A binder for this site on a bacterial YdhG-like domain-containing protein faced a mixed chemical problem. Tyrosine rings, offering both flat nonpolar faces and hydroxyl groups, lay among aliphatic and charged side chains on strands, loops and a helix. Covering such a surface means burying its greasy parts while finding partners for any polar groups cut off from water. All structures and binding outcomes described here were computed rather than measured.

The target sequence was: MSELKTKPNKKSVKEFLNSITDENKKNDCRELAKLMEELSGDKPVMWGDSIVGFGKYHYVYKTGREGDWFRIGFSPRKQNIAVYLMPCIEEKKLEGLGKYKNGKSCLYIKNLSDVNLNILKKVLKRALRLTEHYV

The starting binder, a nanobody numbered sequentially rather than by an antibody scheme, was: QVQLQESGGGLVQAGGSLRLSCAASAALFRGSLFGWYRQAPGKERAAAAAALGGESGFAADSVKGRFTISRDNAKNTVYLQMNSLKPEDTAVYYCAALVIPPGGDFYWGQGTQVTVSS

Predicted structure:
Amino acid sequence: MSELKTKPNKKSVKEFLNSITDENKKNDCRELAKLMEELSGDKPVMWGDSIVGFGKYHYVYKTGREGDWFRIGFSPRKQNIAVYLMPCIEEKKLEGLGKYKNGKSCLYIKNLSDVNLNILKKVLKRALRLTEHYV
Amino acid sequence: QVQLQESGGGLVQAGGSLRLSCAASAALFRGSLFGWYRQAPGKERAAAAAALGGESGFAADSVKGRFTISRDNAKNTVYLQMNSLKPEDTAVYYCAALVIPPGGDFYWGQGTQVTVSS
């Protein structure tokens, strides 16, 4: 995986969100941004071309490779929204979440209305706790 | 070189307590999240306590209130405190390290046997 391409930058998150052509997806992404800012206590920041990230931690791997990464975030995609959270070791925590597709370190949802907001909040809070000693 | 080393397993009476330790190299510890898993005879490996977040972790539902995961950054060690042990807790317990994103590799220890007698 090449982490050199995905870095925080100064591009406007507001302009990025405004550029979303699907109105439902635009509104869902705006709602996600408000939720993640509230949960993290951090302002949204663009990472690469298409990721809205919240928070930052510094990783140092055993190989000596190091860099920065966001704690939680999302990326609007053509068919869905990628919601970035830490891998869930206990998949039972995702029970009752609703309609989603599971990835390595993210969930794919089509509409925010398809998921249980309370469970989504719990999973995002868990992701934040998992990185807190790296901040 | 050994990446993760579990210790503290053994035989204990029902109702007793046991503390497992998982020592990691400083380099792996610094860059990883940790969890404890267990594998009972004839069963698949499953989470015994969830991945560690901050100084106090949180346990899987089946052991909630009885098992506590914690992390000692000074000693590069993760612990599993097991209280009110039951015969059903008999298993091989594994420490696992997940290299924190964006990396994401998984490392397993060799396991330590915990046996809870009636």

Of its three binding loops, CDR3 lay against target Tyr57, Tyr59, Tyr61 and Pro87, CDR1 reached Val60, Lys62, Leu130 and Tyr134, and CDR2 met Ile89 and Lys93. Each mutant was built from and compared with the template, meaning the best design up to that point.

On a first prediction, Pro101Ala with Phe106Tyr seemed to help binding greatly. Binder Pro101 had rested on target Met86 and Pro87, its backbone hydrogen-bonded to Tyr57. The pose shifted, and alanine lay against target Tyr59 and Tyr61 instead, while the new tyrosine only grazed Glu90 and Arg126. Some old contacts went, but binder Arg30 gained a salt bridge to target Glu66, and binder Ile100 reached target Leu130 and Thr131. Removing the rigid proline may have let CDR3 reseat, although neither mutation was tested alone. Both entered the template.

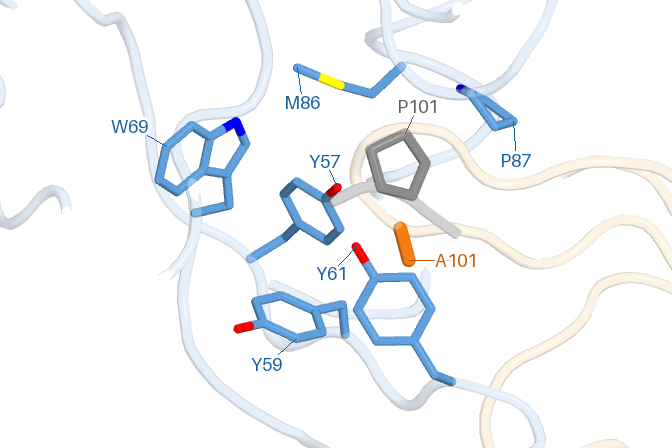
Pro101Ala, with the old side chain gray, the new one orange, and target residues including Tyr59, Tyr61 and Pro87 blue. Here and below, any dashes link polar atoms that lie close in one sampled model; some don't hold up in repeat predictions, and the text doesn't count them.

Ala27Gly, Ser32Gly and Gly103Leu amounted to a predicted downgrade in binding. The leucine gained packing and a backbone hydrogen bond with target Tyr61, but binder Pro102 lost its own bond to that residue, and the backbone link between binder Gly104 and target Cys88 broke. Glycine at binder position 27 also gave up alanine's packing against target Lys62. The new contacts apparently did not repay these losses.

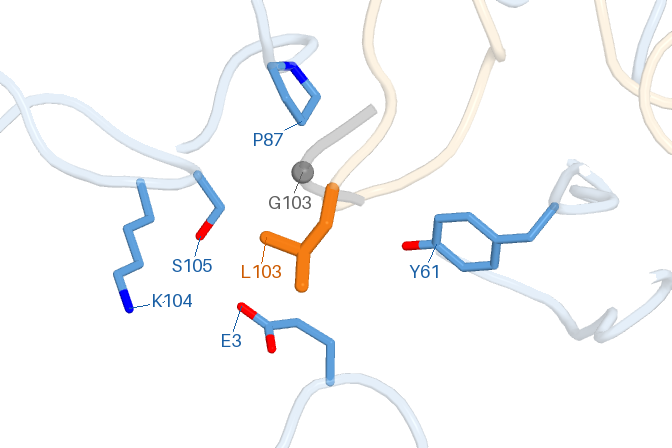
Gly103Leu beside target Tyr61, Pro87 and Lys104.

According to the model, Gly31Asp with Leu98Ser probably impaired recognition severely. No reliable pose emerged. In the template, binder Leu98 had covered target Pro87 and Leu130, a nonpolar patch poorly suited to a small hydroxyl side chain, and binder Gly31 had skimmed target Val60 and Tyr134, where a charge might be costly.

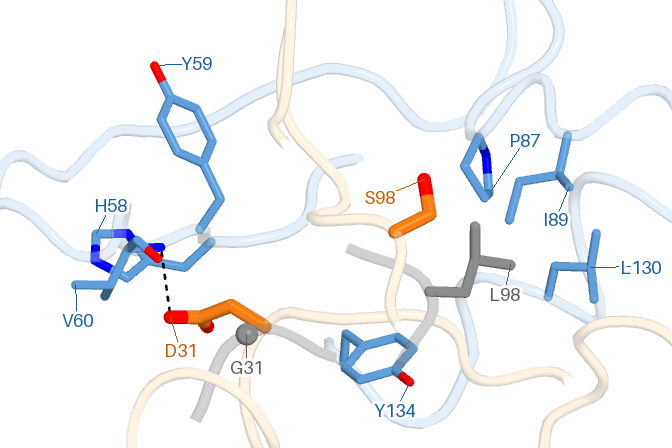
Leu98Ser and Gly31Asp with target Val60, Pro87, Leu130 and Tyr134.

The Ser32Met, Gly103Pro mutant was predicted to bind far less strongly than the template. Methionine kept serine's backbone hydrogen bond to target Tyr134, and proline engaged target Cys88 and Lys104. However, binder Ile100 left target Leu130 and Thr131, and binder Ala27 left target Lys62. Stiffening a flexible glycine position may have displaced the rest of CDR3.

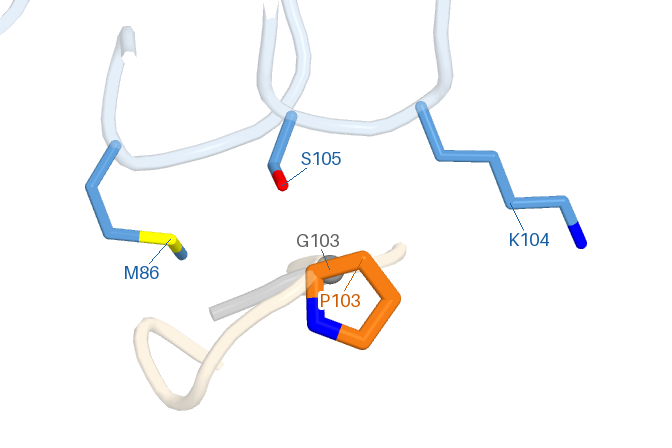
Gly103Pro near target Met86, Lys104 and Ser105.

Ala27Leu with Leu98Ile seemed, in the calculation, to hurt binding. Binder Leu27 extended its contact from target Lys62 to Gly64, but the isoleucine held neither Pro87 nor Leu130, and the backbone link to target Cys88 disappeared. Isoleucine has leucine's composition but branches nearer the backbone, so shape may have mattered here as well as hydrophobicity.

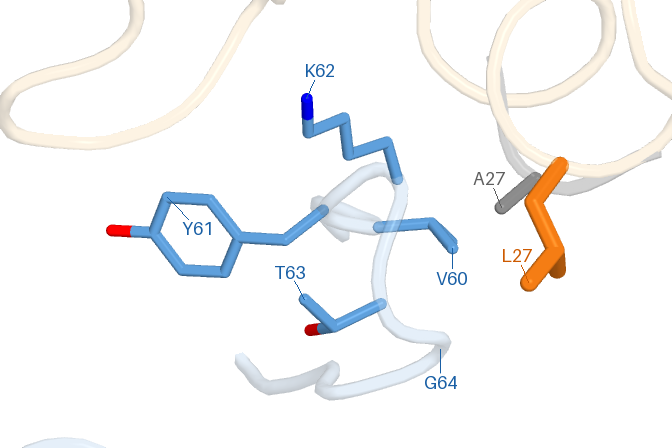
Ala27Leu alongside target Tyr61, Lys62 and Gly64.

Leu52Ile with Ala101Gly was a step down in modelled binding. Neither side chain at binder position 52 made lasting contact. Without alanine's methyl group, position 101 merely brushed target Tyr59 and Tyr61, and binder Ile100 slipped off target Leu130. Lost packing against the rings, perhaps with a looser loop, offered the likelier explanation.

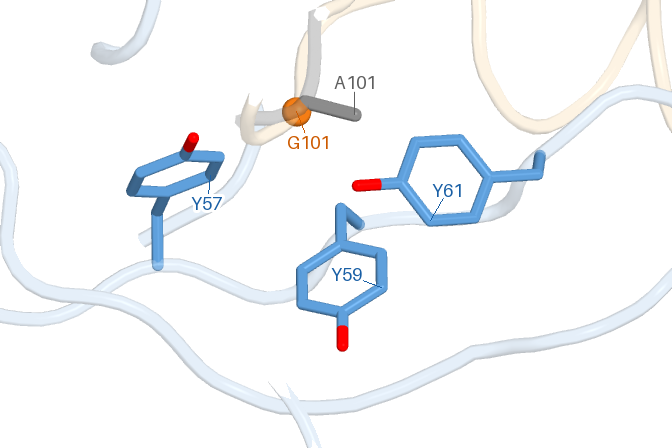
Ala101Gly among target Tyr57, Tyr59 and Tyr61.

The model indicated that Ser32Asp with Gly104Pro probably damaged recognition badly. It could not place the mutant with confidence. Binder Ser32 and Gly104 had both bonded through their backbones, to target Tyr134 and Cys88 respectively. Proline lacks an amide hydrogen and cannot adopt many glycine conformations, so it may have prevented the latter bond, though the added charge could also have contributed.

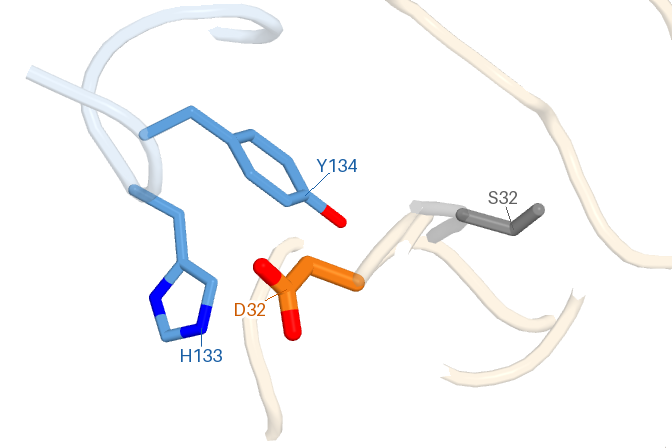
Ser32Asp, laid onto the template's pose, near target His133 and Tyr134.

With Gly53Ser, Ala101Leu and Tyr107Asp, computed binding was much weaker than the template's. The serine made only glancing contacts, and aspartate exchanged tyrosine's packing and hydrogen bond with target Lys62 for a salt bridge. Leucine still met target Tyr59 and Tyr61, but its binder neighbors suffered: Ile100 lost target Leu130 and Thr131, and Pro102 lost target Tyr59. Its bulk may have pushed them out of place.

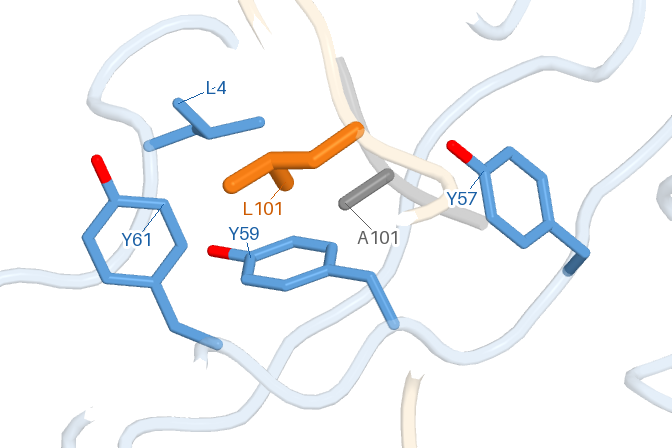
Ala101Leu with target Leu4, Tyr57, Tyr59 and Tyr61.

Leu33Ser, Leu52Gly and Gly53Asn together seemed neutral for predicted binding, and the template was retained. Serine gave up leucine's packing on target Leu130 and Tyr134, while binder positions 52 and 53 made little or no contact before or after. This tolerance suggested that a large nonpolar group was dispensable at position 33.

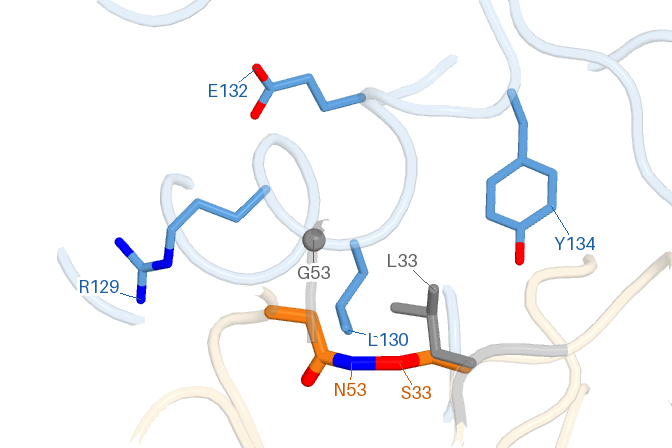
Gly53Asn and Leu33Ser near target Arg129, Leu130 and Tyr134.

Leu33Asn with Ile100Val amounted to a predicted upgrade in binding. Where leucine had simply packed, asparagine hydrogen-bonded to target Tyr134 and the backbone of Leu130. The shorter valine kept target Tyr57, Thr131 and Tyr134 while releasing Pro87 and Leu130. An amide plausibly suited the polar groups near the end of the target helix, although its effect was not separated from the valine's. Both mutations were carried forward.

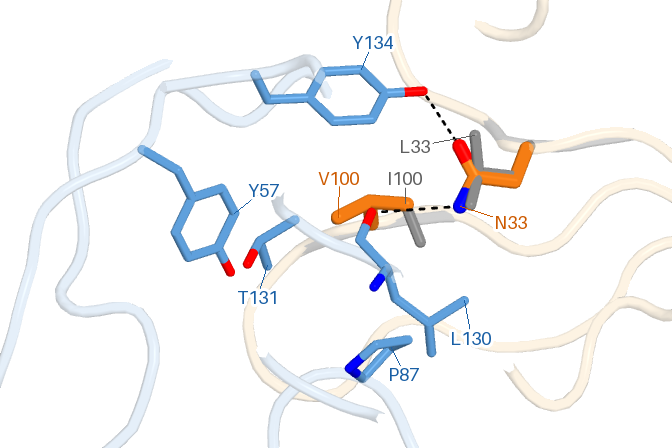
Ile100Val and Leu33Asn with target Tyr57, Leu130, Thr131 and Tyr134.

By the model's account, Ser56Thr with Asp105Gly probably left recognition intact. The old side chains had only grazed target Arg129 and Cys88 respectively, and their replacements made no persistent contact, so little appeared to be at stake. The template stayed unchanged.

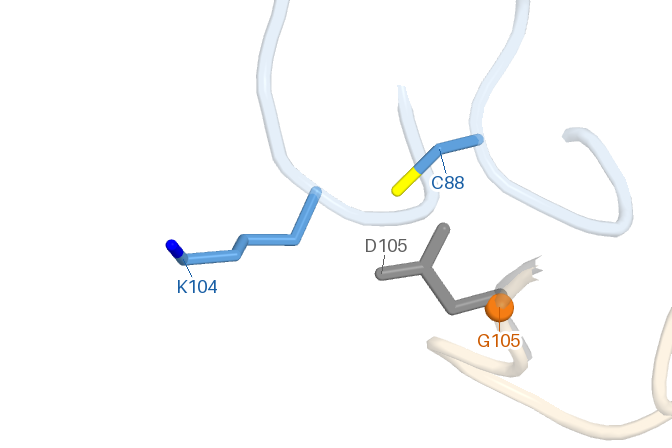
Asp105Gly beside target Cys88 and Lys104.

The Gly31Ser, Val99Pro mutant was expected to bind far more weakly than the template. Binder position 99 moved from target Tyr61 to Cys88, and the serine took up contact with Tyr61. Although other contacts appeared, binder Arg30 lost both target Val60 and the Glu66 salt bridge, and binder Val100 lost target Thr131. Both loops seemed to have been disturbed.

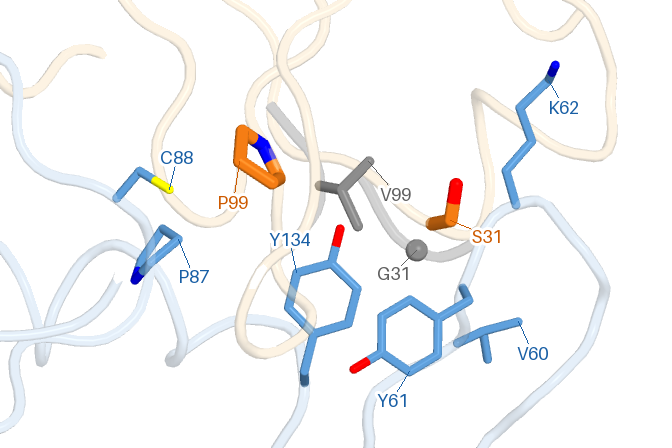
Gly31Ser and Val99Pro with target Val60, Tyr61 and Cys88.

Leu98Trp, Val99Ile and Tyr107Ala appeared to hurt computed binding greatly. Tryptophan, despite its larger surface, failed to keep leucine's hold on target Pro87 and Leu130. Binder position 99 moved from target Tyr61 to Lys62, which the shortened position 107 no longer reached, and the backbone link to target Cys88 was lost. Extra hydrophobic bulk was apparently no substitute for fit.

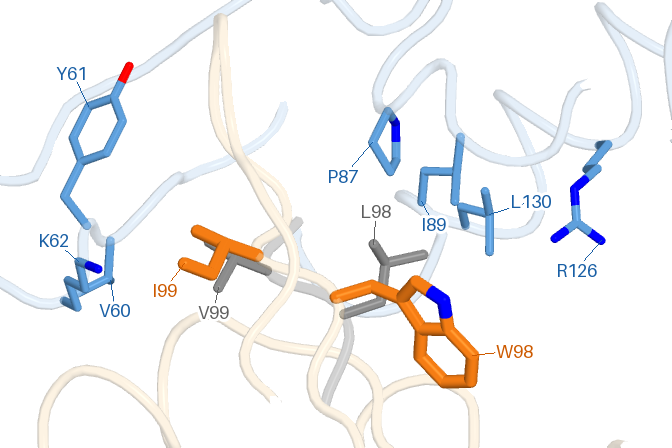
Leu98Trp and Val99Ile near target Tyr61, Lys62, Pro87 and Leu130.

Leu52Asn, Gly57Thr and Asp105Gly made a step up in modelled binding. Leucine had scarcely reached target Leu130, whereas asparagine hydrogen-bonded to the backbone of target Arg129 and, through its own backbone, to His133. Binder Leu28 also settled against target Lys62. The threonine made no stable contact, and Asp105Gly had already appeared in a neutral mutant, so the asparagine was the likeliest, though unproven, contributor. All three joined the template.

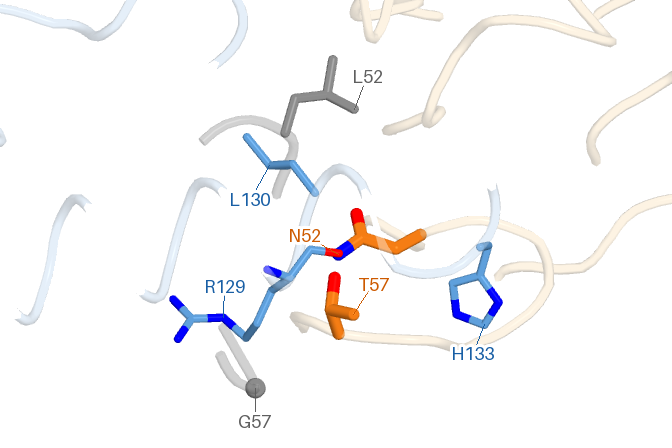
Leu52Asn and Gly57Thr, with the template laid onto the mutant's pose, near target Arg129, Leu130 and His133.

According to the model, Gly31Lys, Asn52His and Leu98Arg probably impaired recognition profoundly. With no trustworthy pose, only the old contacts offered clues. The mutations replaced the asparagine bonded to target Arg129 and His133, added a long charged chain near Val60 and Tyr134, and put another where leucine had covered nonpolar Pro87 and Leu130.

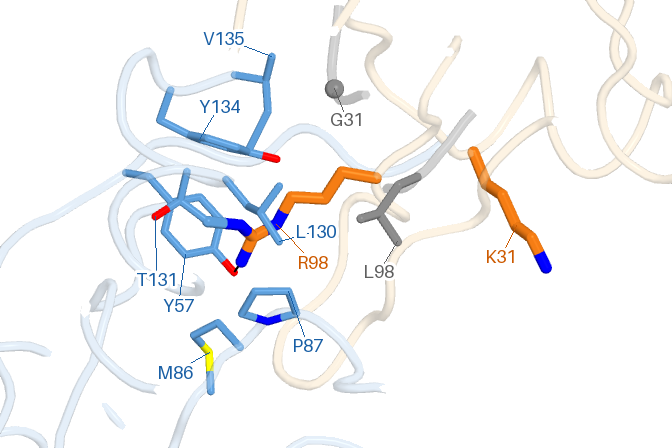
Leu98Arg and Gly31Lys with target Pro87, Leu130 and Tyr134.

For Gly31Thr with Tyr106Ser, predicted binding fell far below the template's. Threonine packed against target Val60, while binder Arg30 lost that contact and its salt bridge to target Glu66. The serine forfeited only a faint contact with target Glu90, though the backbone link to Cys88 also broke. As with Gly31Ser, a side chain at binder position 31 may have dislodged the neighboring arginine.

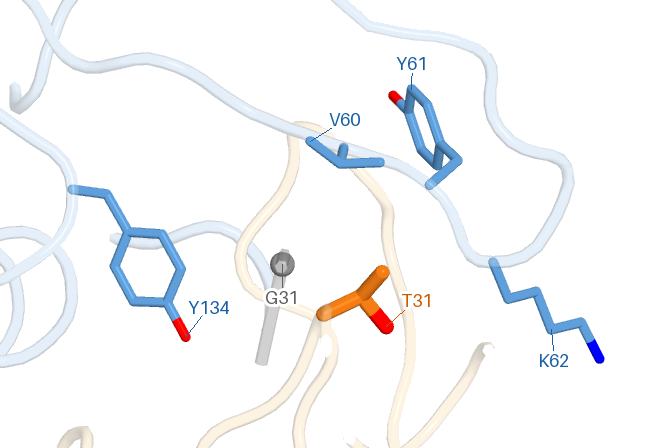
Gly31Thr beside target Val60, Tyr61, Lys62 and Tyr134.

Arg30Ser, Gly31Pro and Ala101Leu seemed very harmful to computed binding. No dependable pose was found, leaving the cause uncertain. Serine could not reproduce arginine's salt bridge to target Glu66, proline would constrain CDR1, and leucine again added bulk where alanine had fitted against target Tyr59 and Tyr61.

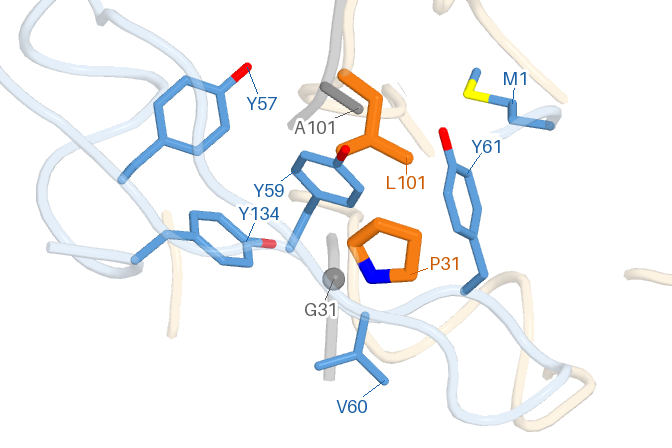
Ala101Leu and Gly31Pro with target Tyr59, Val60, Tyr61 and Tyr134.

Glu55Gly with Val99Gln represented a predicted downgrade in binding. Glutamine preserved valine's packing on target Tyr61 and added a hydrogen bond to the Lys62 backbone. However, the glutamate's hydrogen bond to target His133 vanished, along with the bonds from binder Asn52 to target Arg129 and His133. Binder Glu55 may therefore have helped hold CDR2 in position.

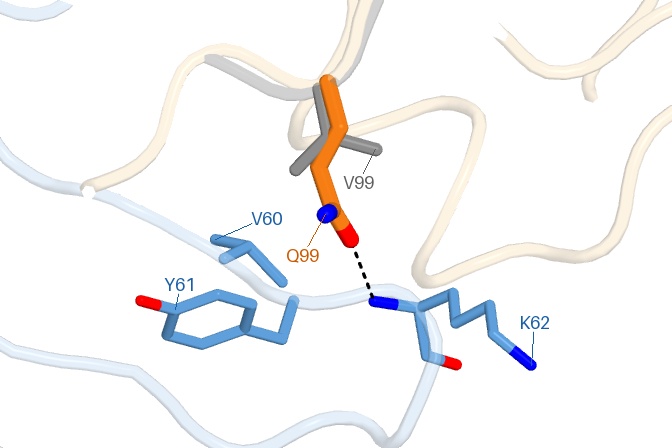
Val99Gln alongside target Val60, Tyr61 and Lys62.

The best design overall carried Leu33Asn, Leu52Asn, Gly57Thr, Ile100Val, Pro101Ala, Asp105Gly and Phe106Tyr. Its interface was modelled with confidence, and its predicted binding was far better than that of the starting nanobody.

Its sequence was: QVQLQESGGGLVQAGGSLRLSCAASAALFRGSNFGWYRQAPGKERAAAAAANGGESTFAADSVKGRFTISRDNAKNTVYLQMNSLKPEDTAVYYCAALVVAPGGGYYWGQGTQVTVSS

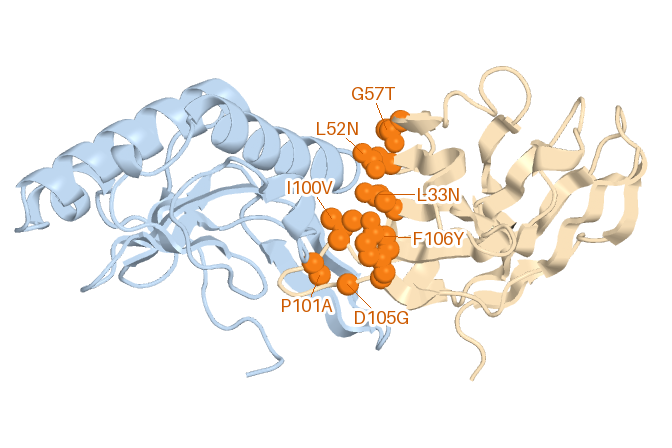
The final complex, with the target pale blue, the binder pale orange and side chains differing from the start as orange spheres.

The predictions favored a closely fitted, largely nonpolar CDR3. Binder Leu98 covered target Pro87 and Leu130, Val99 met target Tyr61, Val100 lay against target Tyr57, Thr131 and Tyr134, and the small Ala101 sat on target Tyr59 and Tyr61. Binder Pro102 against target Leu4, Tyr59 and Trp69, Gly104 bonded to target Cys88, and Tyr107 on target Lys62 completed the loop. Around it they favored polar partners: binder Arg30 for target Glu66, Glu55 for target His133, and asparagines at binder positions 33 and 52 for the end of the target helix and the adjoining His133 and Tyr134.

They disfavored mutants that added a side chain at binder position 31, replaced Leu98, enlarged or trimmed Ala101, or put proline at 99, 103 or 104, although each such mutation came with others. A new contact was generally not favored when it cost the Glu66 salt bridge, the Cys88 backbone link or the hydrogen bonds at the end of the target helix.